# Fitting a minibinder to a DUF4185 surface

How does a small protein hold on to a surface that mixes aromatic rings, acidic loops and an open strand edge? Rings need cover, charges need partners, and backbone groups need hydrogen bonds, all from one fold. That was the problem posed by this site on a DUF4185 domain-containing protein from Eurotiales. Every structure and binding outcome here was computed rather than measured.

The target: MRYSVYGGVVVDDIAYLYGKNAAGTVGLAQVPAASITDKSAYQYYVDGAWTSTIPGVNDTGVGPTNASAGGQGTYYYSSVWDLYVWIGQAGISVAPDCFITTTPAPKGPWATLVKFYSADYISWSYTLQAHPGLLANSSENAIYLSYVVYDSGLYWTPLIYVQWES

The starting minibinder, 89 residues long: GREEYLEKRRKALIKAMKEEIEELGEEEDIEDLRQAFLNEQAYYEKIKKVVQENKDKDLYLNIIKDKNGNITYILYMIKDGKVTTEVIR

In silico complex, binder last:
Amino acid sequence: MRYSVYGGVVVDDIAYLYGKNAAGTVGLAQVPAASITDKSAYQYYVDGAWTSTIPGVNDTGVGPTNASAGGQGTYYYSSVWDLYVWIGQAGISVAPDCFITTTPAPKGPWATLVKFYSADYISWSYTLQAHPGLLANSSENAIYLSYVVYDSGLYWTPLIYVQWES
Amino acid sequence: GREEYLEKRRKALIKAMKEEIEELGEEEDIEDLRQAFLNEQAYYEKIKKVVQENKDKDLYLNIIKDKNGNITYILYMIKDGKVTTEVIR
Repeated sequence: MRYSVYGGVVVDDIAYLYGKNAAGTVGLAQVPAASITDKSAYQYYVDGAWTSTIPGVNDTGVGPTNASAGGQGTYYYSSVWDLYVWIGQAGISVAPDCFITTTPAPKGPWATLVKFYSADYISWSYTLQAHPGLLANSSENAIYLSYVVYDSGLYWTPLIYVQWES
Repeated sequence: GREEYLEKRRKALIKAMKEEIEELGEEEDIEDLRQAFLNEQAYYEKIKKVVQENKDKDLYLNIIKDKNGNITYILYMIKDGKVTTEVIR
């Protein structure tokens, strides 16, 4: 399990790091943000509880369900919703569909994934990222997205402004 | 319709990108540069004002490494088939 590969969030000085194994299972670790390089300070979410023993590749009950669609994406906190959010792609990162889920806490429960957007380009849409840092302020009920398109020997990165319905 | 609009926009964007790349230098391996940009929030402050001022446009970002090795951001802003370009260093 490689934690932090798919990002994370910081809540009250605790870093929550999401990772993925070869089977596509999303794992979750927590560590004090000040101790992020100290392996002995890590705890792992297994069977609904935090443990200091890193789970094996064949262990069951690893991480929260619905915490990603399995592809590239971003975890962040929405102050407008008072929820943690994941936005990203499904398991094959070249698919144009974008998914969202939310949770009151990093360990879950995460909501059922919802497709909310498809990229304009049919071919090679990948590396989807959400950019809350580009918003004018945290109270804006919106998100910027980017993804990479390869076409005609050039790479493009559309920046898309998504305004949520109230 | 929309398909014709997207094709017109695509052609205008390709033309603008080729002109800027020829002026600024050869396109490098920019996937690594895009990953660095997407993972480093400090670069947001360089583009945030232009992005915020152009919410009414379709936006495209290109990240290139110029002839001197400096990272350059090119923002393409498209409205009604017309492309304007902002080069941000």

Let's get our bearings. The binder's first helix lay against target D120, D151 and W156, its second reached Y155, and its third covered L134. Its first strand paired with the target backbone at T157 and L159. Each variant was made from the running best, initially this design, and compared with it.

## 1. Y44E

We began in the third helix, where binder Y44 hydrogen-bonded to target H131 and rested against H131, G133 and L134. The mutation was computed to be favorable, giving a new running best. Glutamate kept those contacts, while binder Q41 and K48 gained hydrogen bonds to the target backbone and Y60 lost touch with target Y121. Perhaps the smaller side chain let the helix settle closer.

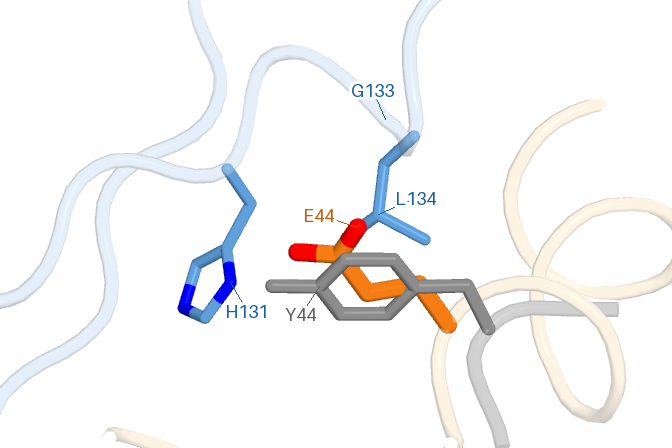
Y44E beside target H131, G133 and L134, with the old side chain gray, the new one orange and target residues blue. Throughout, dashed lines are the polar contacts of just the one model drawn; a bond that most other predictions lack is treated as absent in the text.

## 2. D32E/N62Q

Binder D32, in the second helix, had no lasting target contact, and N62, in the first strand, only grazed target Y155. This variant was a better predicted binder, and both mutations were carried forward. Neither residue gained a partner, and hydrogen bonds disappeared elsewhere, including that from binder E44 to target H131. The contacts did not explain the gain.

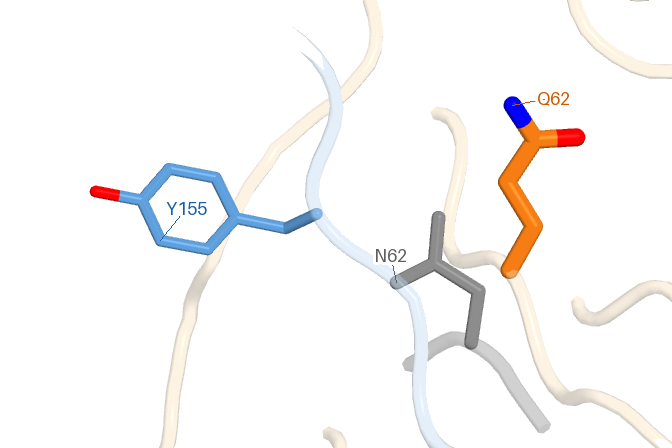
N62Q beside target Y155.

## 3. L13D/L59F/Y60F

In the binder's first helix, L13 leaned on target W156. On its strand, L59 paired with the backbone of target L159, and Y60 covered W156 and P158. The variant was predicted to bind far more weakly, and could not be placed reliably. A charge against tryptophan was a plausible cause, though the mutations were not separated.

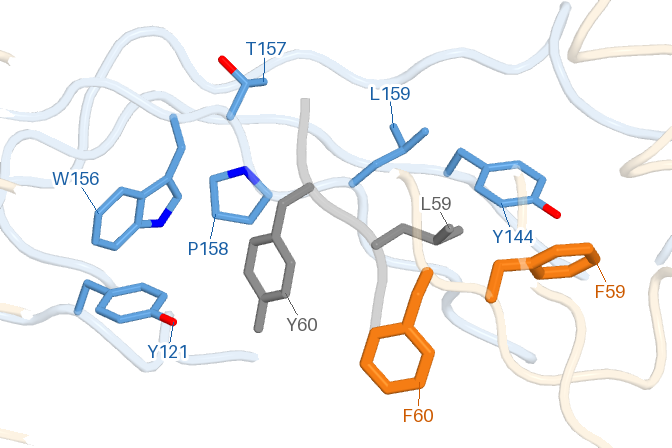
Y60F and L59F overlaid on the earlier pose, near target W156, P158 and L159.

## 4. R10S/E27R

Binder R10, in the first helix, formed a salt bridge with target D151 and a hydrogen bond to S152. The binder's loop residue E27 touched target L154 and Y155, bonding to the latter's backbone. Together the mutations were computed to be strongly unfavorable. The binder shifted, S10 only brushed the target, and R27 found no steady partner. Serine was probably too short to stand in for arginine, although either mutation could have contributed.

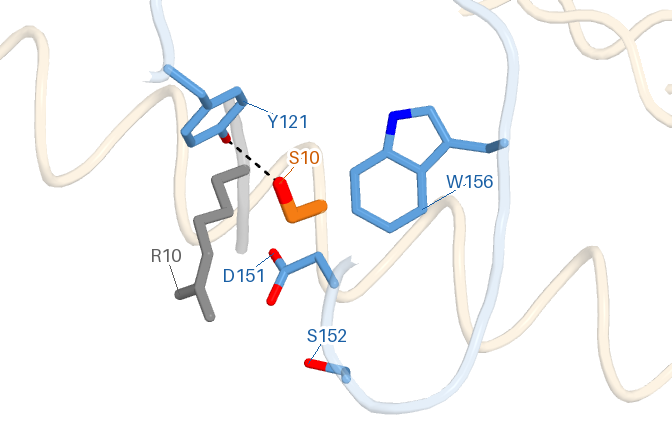
R10S among target Y121, D151, S152 and W156.

## 5. R2K/L13F

Also in the first helix, binder R2 paired its charge with target D120, while L13 met W156. The result was a poorer predicted binder. In a shifted pose, K2 lost the salt bridge and F13 lay against target W124 and Y150 instead. The larger ring may not have fitted where leucine sat, but the lysine could share the blame.

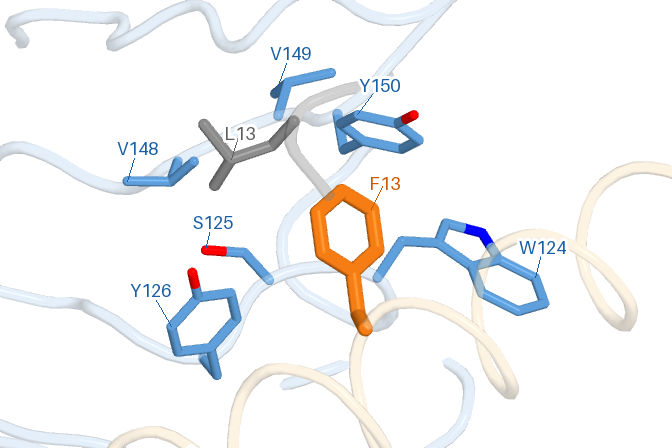
L13F with the old binder overlaid on the new pose, near target W124, Y126 and Y150.

## 6. I21F

Binder I21, further along that helix, made only glancing contact with target L154. With phenylalanine there, the design was predicted to bind more weakly. The ring found no stable contact, the pose moved, and binder I14 came off target W156. Apparently even a peripheral position could disturb the helix.

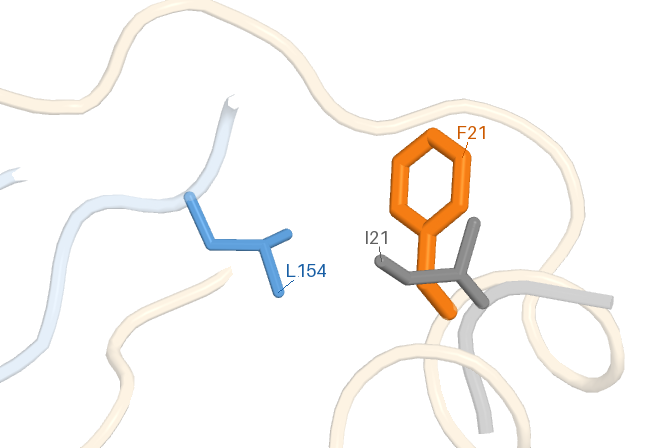
I21F near target L154.

## 7. R10P/L13F

Recall that binder R10 held target D151 and S152, and L13 rested on W156. This pair made a much poorer predicted binder. F13 still reached W156, but P10 had no steady partner, and in the altered pose binder R2 and L6 left target D120. Proline removed a charge and probably distorted the helix as well, since it lacks a backbone NH.

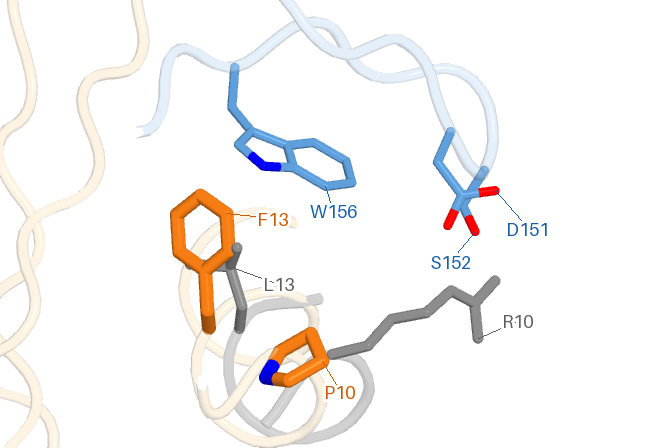
R10P and L13F with target D151, S152 and W156.

## 8. L13I/L61V

Binder L13 sat on target W156, while L61, in the first strand, lay against T157 and paired with its backbone. Predicted binding was essentially unchanged, so the running best stayed. I13 still met W156, and V61 kept the backbone bond without the side-chain contact. These similar aliphatic residues seemed to be tolerated.

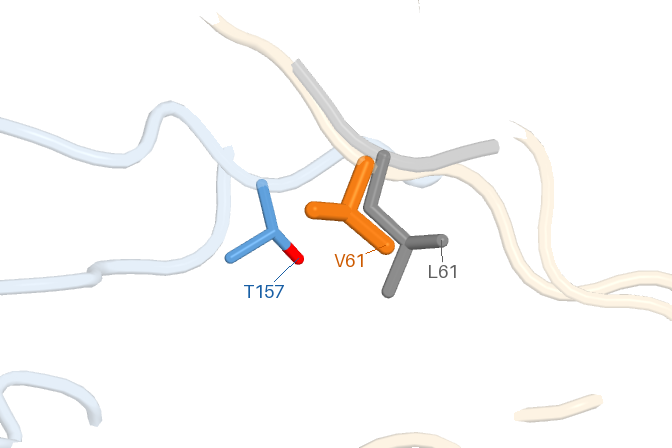
L61V beside target T157.

## 9. L13F/K55R

Here the binder's L13, against target W156, changed along with its loop residue K55, which formed a salt bridge with target E140 and touched Y161. The combination was computed to be unfavorable. R55 kept its contacts and added hydrogen bonds to target Y144 and Y161, but the binder moved and F13 lost W156. Every variant with F13 had shifted and fared worse, which cast suspicion on the ring without isolating it.

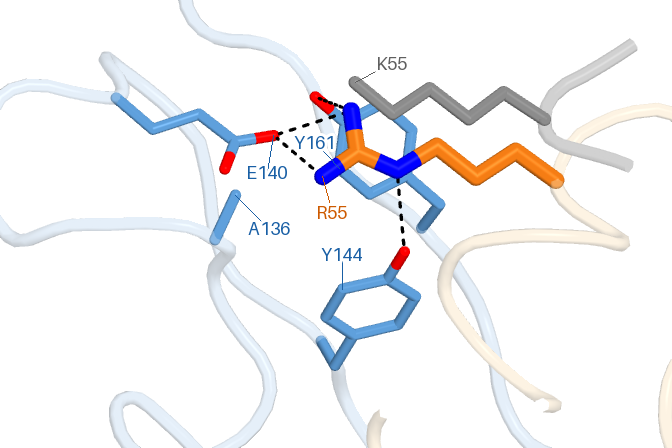
K55R among target A136, E140, Y144 and Y161.

## 10. E27N/D29N/Y60F

The binder's loop residues E27 and D29 both touched target Y155, with E27 also bonding to its backbone and reaching L154. Binder Y60 covered target W156 and P158. The variant was predicted to bind more tightly and became the running best. N27 let go of the target, while N29 and F60 kept their predecessors' contacts. Shedding negative charge near an acidic site may have helped, as may removing a hydroxyl from a nonpolar contact.

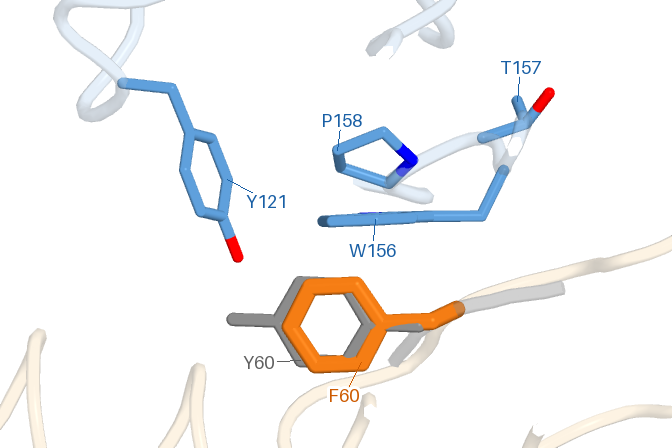
Y60F with target Y121, W156, T157 and P158.

## 11. Q35A/F60L

Binder Q35, in the second helix, rested on target T127, and the newly adopted F60 on W156 and P158. Shrinking both was computed to be highly unfavorable. A35 lost its contact. L60 still touched W156 and P158, plus T157, but the pose changed and binder R2 and R9 lost their salt bridges to target D120. Either larger residue might have been bracing the binder.

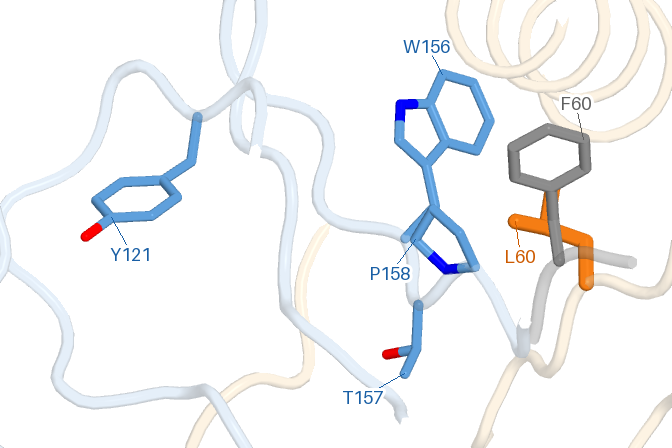
F60L near target W156, T157 and P158.

## 12. L6H/I47M/L75V

Binder L6, in the first helix, touched target D120, and I47, in the third, touched L134. L75, in the binder's second strand, had no regular partner. The variant was neither a better nor a poorer predicted binder, and was not kept. H6 only skimmed D120, while M47 stayed on L134, suggesting some latitude at these positions.

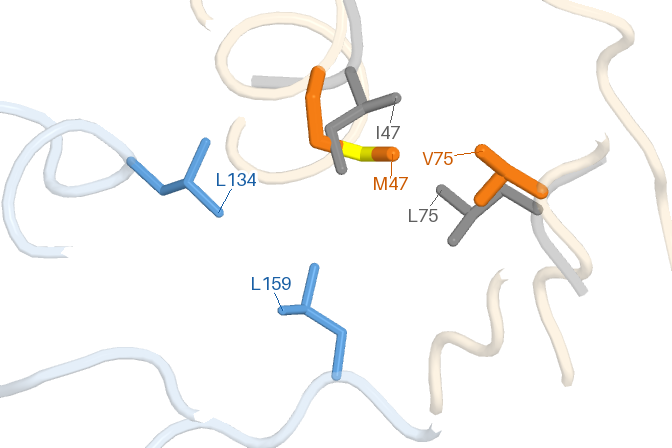
I47M and L75V with target L134 and L159.

## 13. R34Y/E44L/L61T

Binder R34, in the second helix, lay on target Y155, E44 on G133 and L134, and L61 paired with T157. This design was predicted to bind more weakly. Y34 met target T127 instead, L44 kept the old contacts, and T61 added a hydrogen bond to the T157 backbone. Leaving Y155 may have cost more than the new bond returned, though no mutation was tested alone.

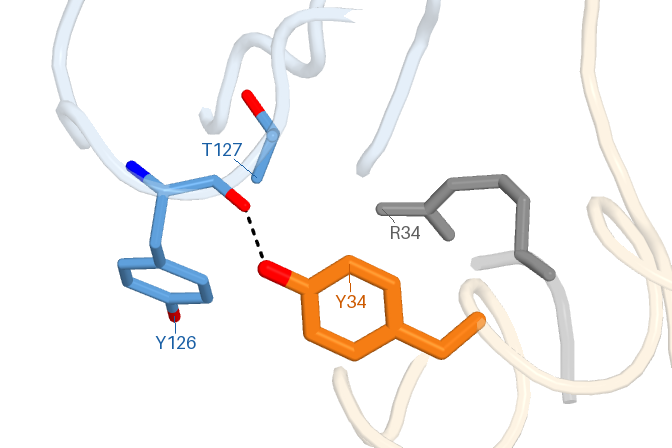
R34Y with the old binder overlaid on the new pose, beside target Y126 and T127.

## 14. N39Q/F60Q

In the second helix, binder N39 scarcely reached target Q129, while on the strand F60 covered W156 and P158. A far poorer predicted binder resulted. Q39 remained marginal, and Q60 kept its neighbors and even hydrogen-bonded to W156. However, binder R9 lost target D120, and I14 lost W156. Taken with the leucine variant, this suggested that position 60 needed an aromatic ring.

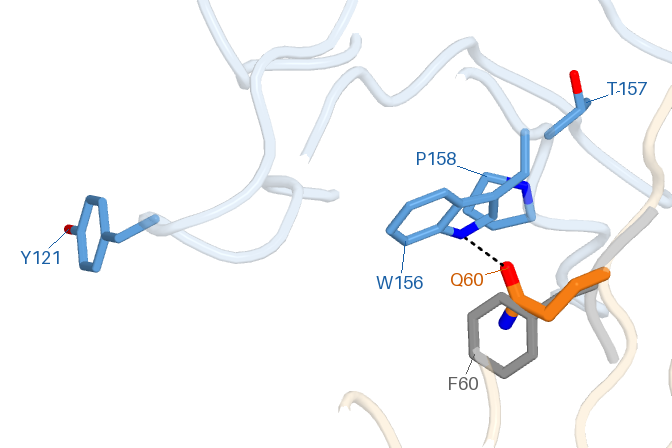
F60Q among target Y121, W156, T157 and P158.

## 15. Q52K

Binder Q52, in the third helix, hydrogen-bonded to target Y144 and the L134 backbone, and touched A136. The lysine variant was predicted to bind much more weakly, and no dependable pose emerged. An amide can both donate and accept hydrogen bonds, whereas lysine only donates and brings a charge, so it probably could not satisfy this spot.

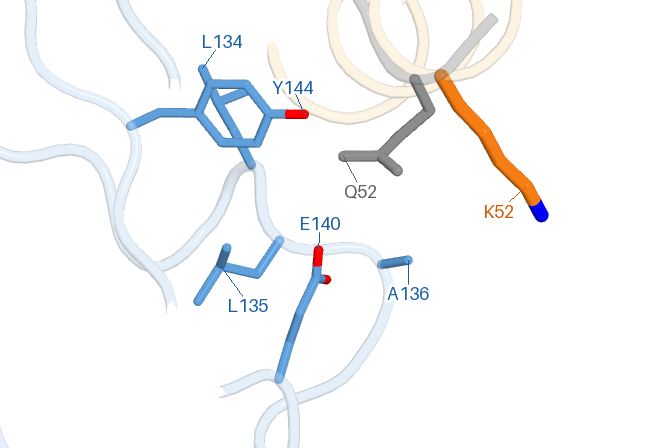
Q52K near target L134, A136 and Y144.

## 16. K48E

One turn away, binder K48 stretched over target L134 and A136 and hydrogen-bonded to the L135 backbone. Reversing its charge was computed to be very unfavorable, leaving the binder's placement uncertain. A likely reason was that glutamate cannot donate a hydrogen bond to a backbone carbonyl.

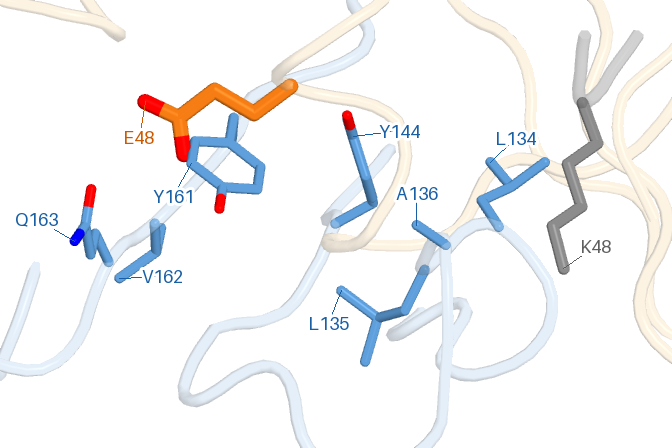
K48E overlaid on the earlier pose, near target L134, L135 and A136.

## 17. Y43N

Binder Y43 belonged to the same helix but had no persistent target contact. Predicted binding stayed about level, and the running best was retained. Asparagine made no steady contact either, so the position seemed to contribute little to the interface.

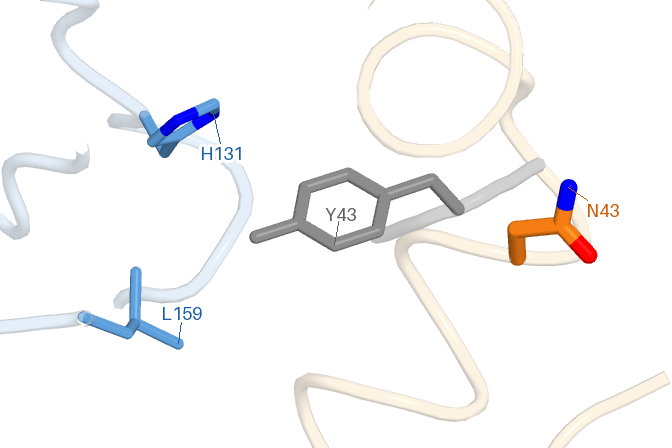
Y43N with target H131 and L159.

## 18. N29S/K48Q/L59R

Binder N29 touched target Y155, K48 held the stretch from L134 to A136, and L59 both paired with and leaned on L159. The variant was a much poorer predicted binder, with no trustworthy pose. Losing K48 was a natural suspect after the glutamate result, but placing a charge against L159 could also have hurt.

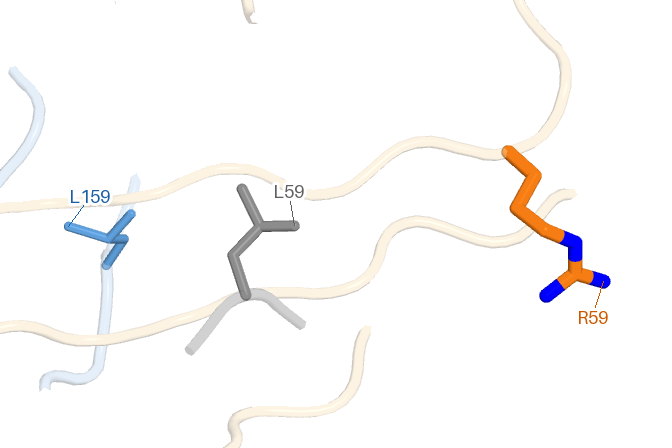
L59R overlaid on the earlier pose, beside target L159.

## What the predictions favored

The best design overall was variant 10, carrying E27N/D29N/D32E/Y44E/Y60F/N62Q. It was a far better predicted binder than the start, with a confidently modelled interface.

Its sequence: GREEYLEKRRKALIKAMKEEIEELGENENIEELRQAFLNEQAYEEKIKKVVQENKDKDLFLQIIKDKNGNITYILYMIKDGKVTTEVIR

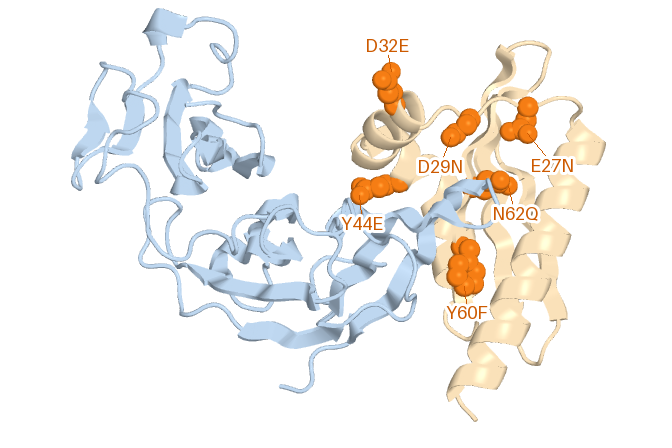
The whole final complex, with the target pale blue, the binder pale orange and side chains that differ from the start as orange spheres.

So what did this target want? The clearest evidence came from the binder's third helix, where the predictions favored K48 and Q52, both able to donate hydrogen bonds to the target backbone around L134 and L135, and preferred glutamate to tyrosine at 44.

The other lessons rested mostly on combined mutations and modelled contacts. The favored design offered arginines at binder positions 2, 9 and 10 to target D120 and D151. It covered target W156 with aliphatic side chains at 13, 14 and 17 and an aromatic ring at 60, while nonpolar residues at 59 and 61 paired their backbones with the target strand. Neutral amides suited its loop at 27 and 29.

The predictions argued against phenylalanine at binder position 13 or 21, aspartate at 13, serine or proline at 10, giving up the ring at 60, and replacing K48 or Q52. An extra hydrogen bond was no assurance of tighter predicted binding when these established contacts slipped.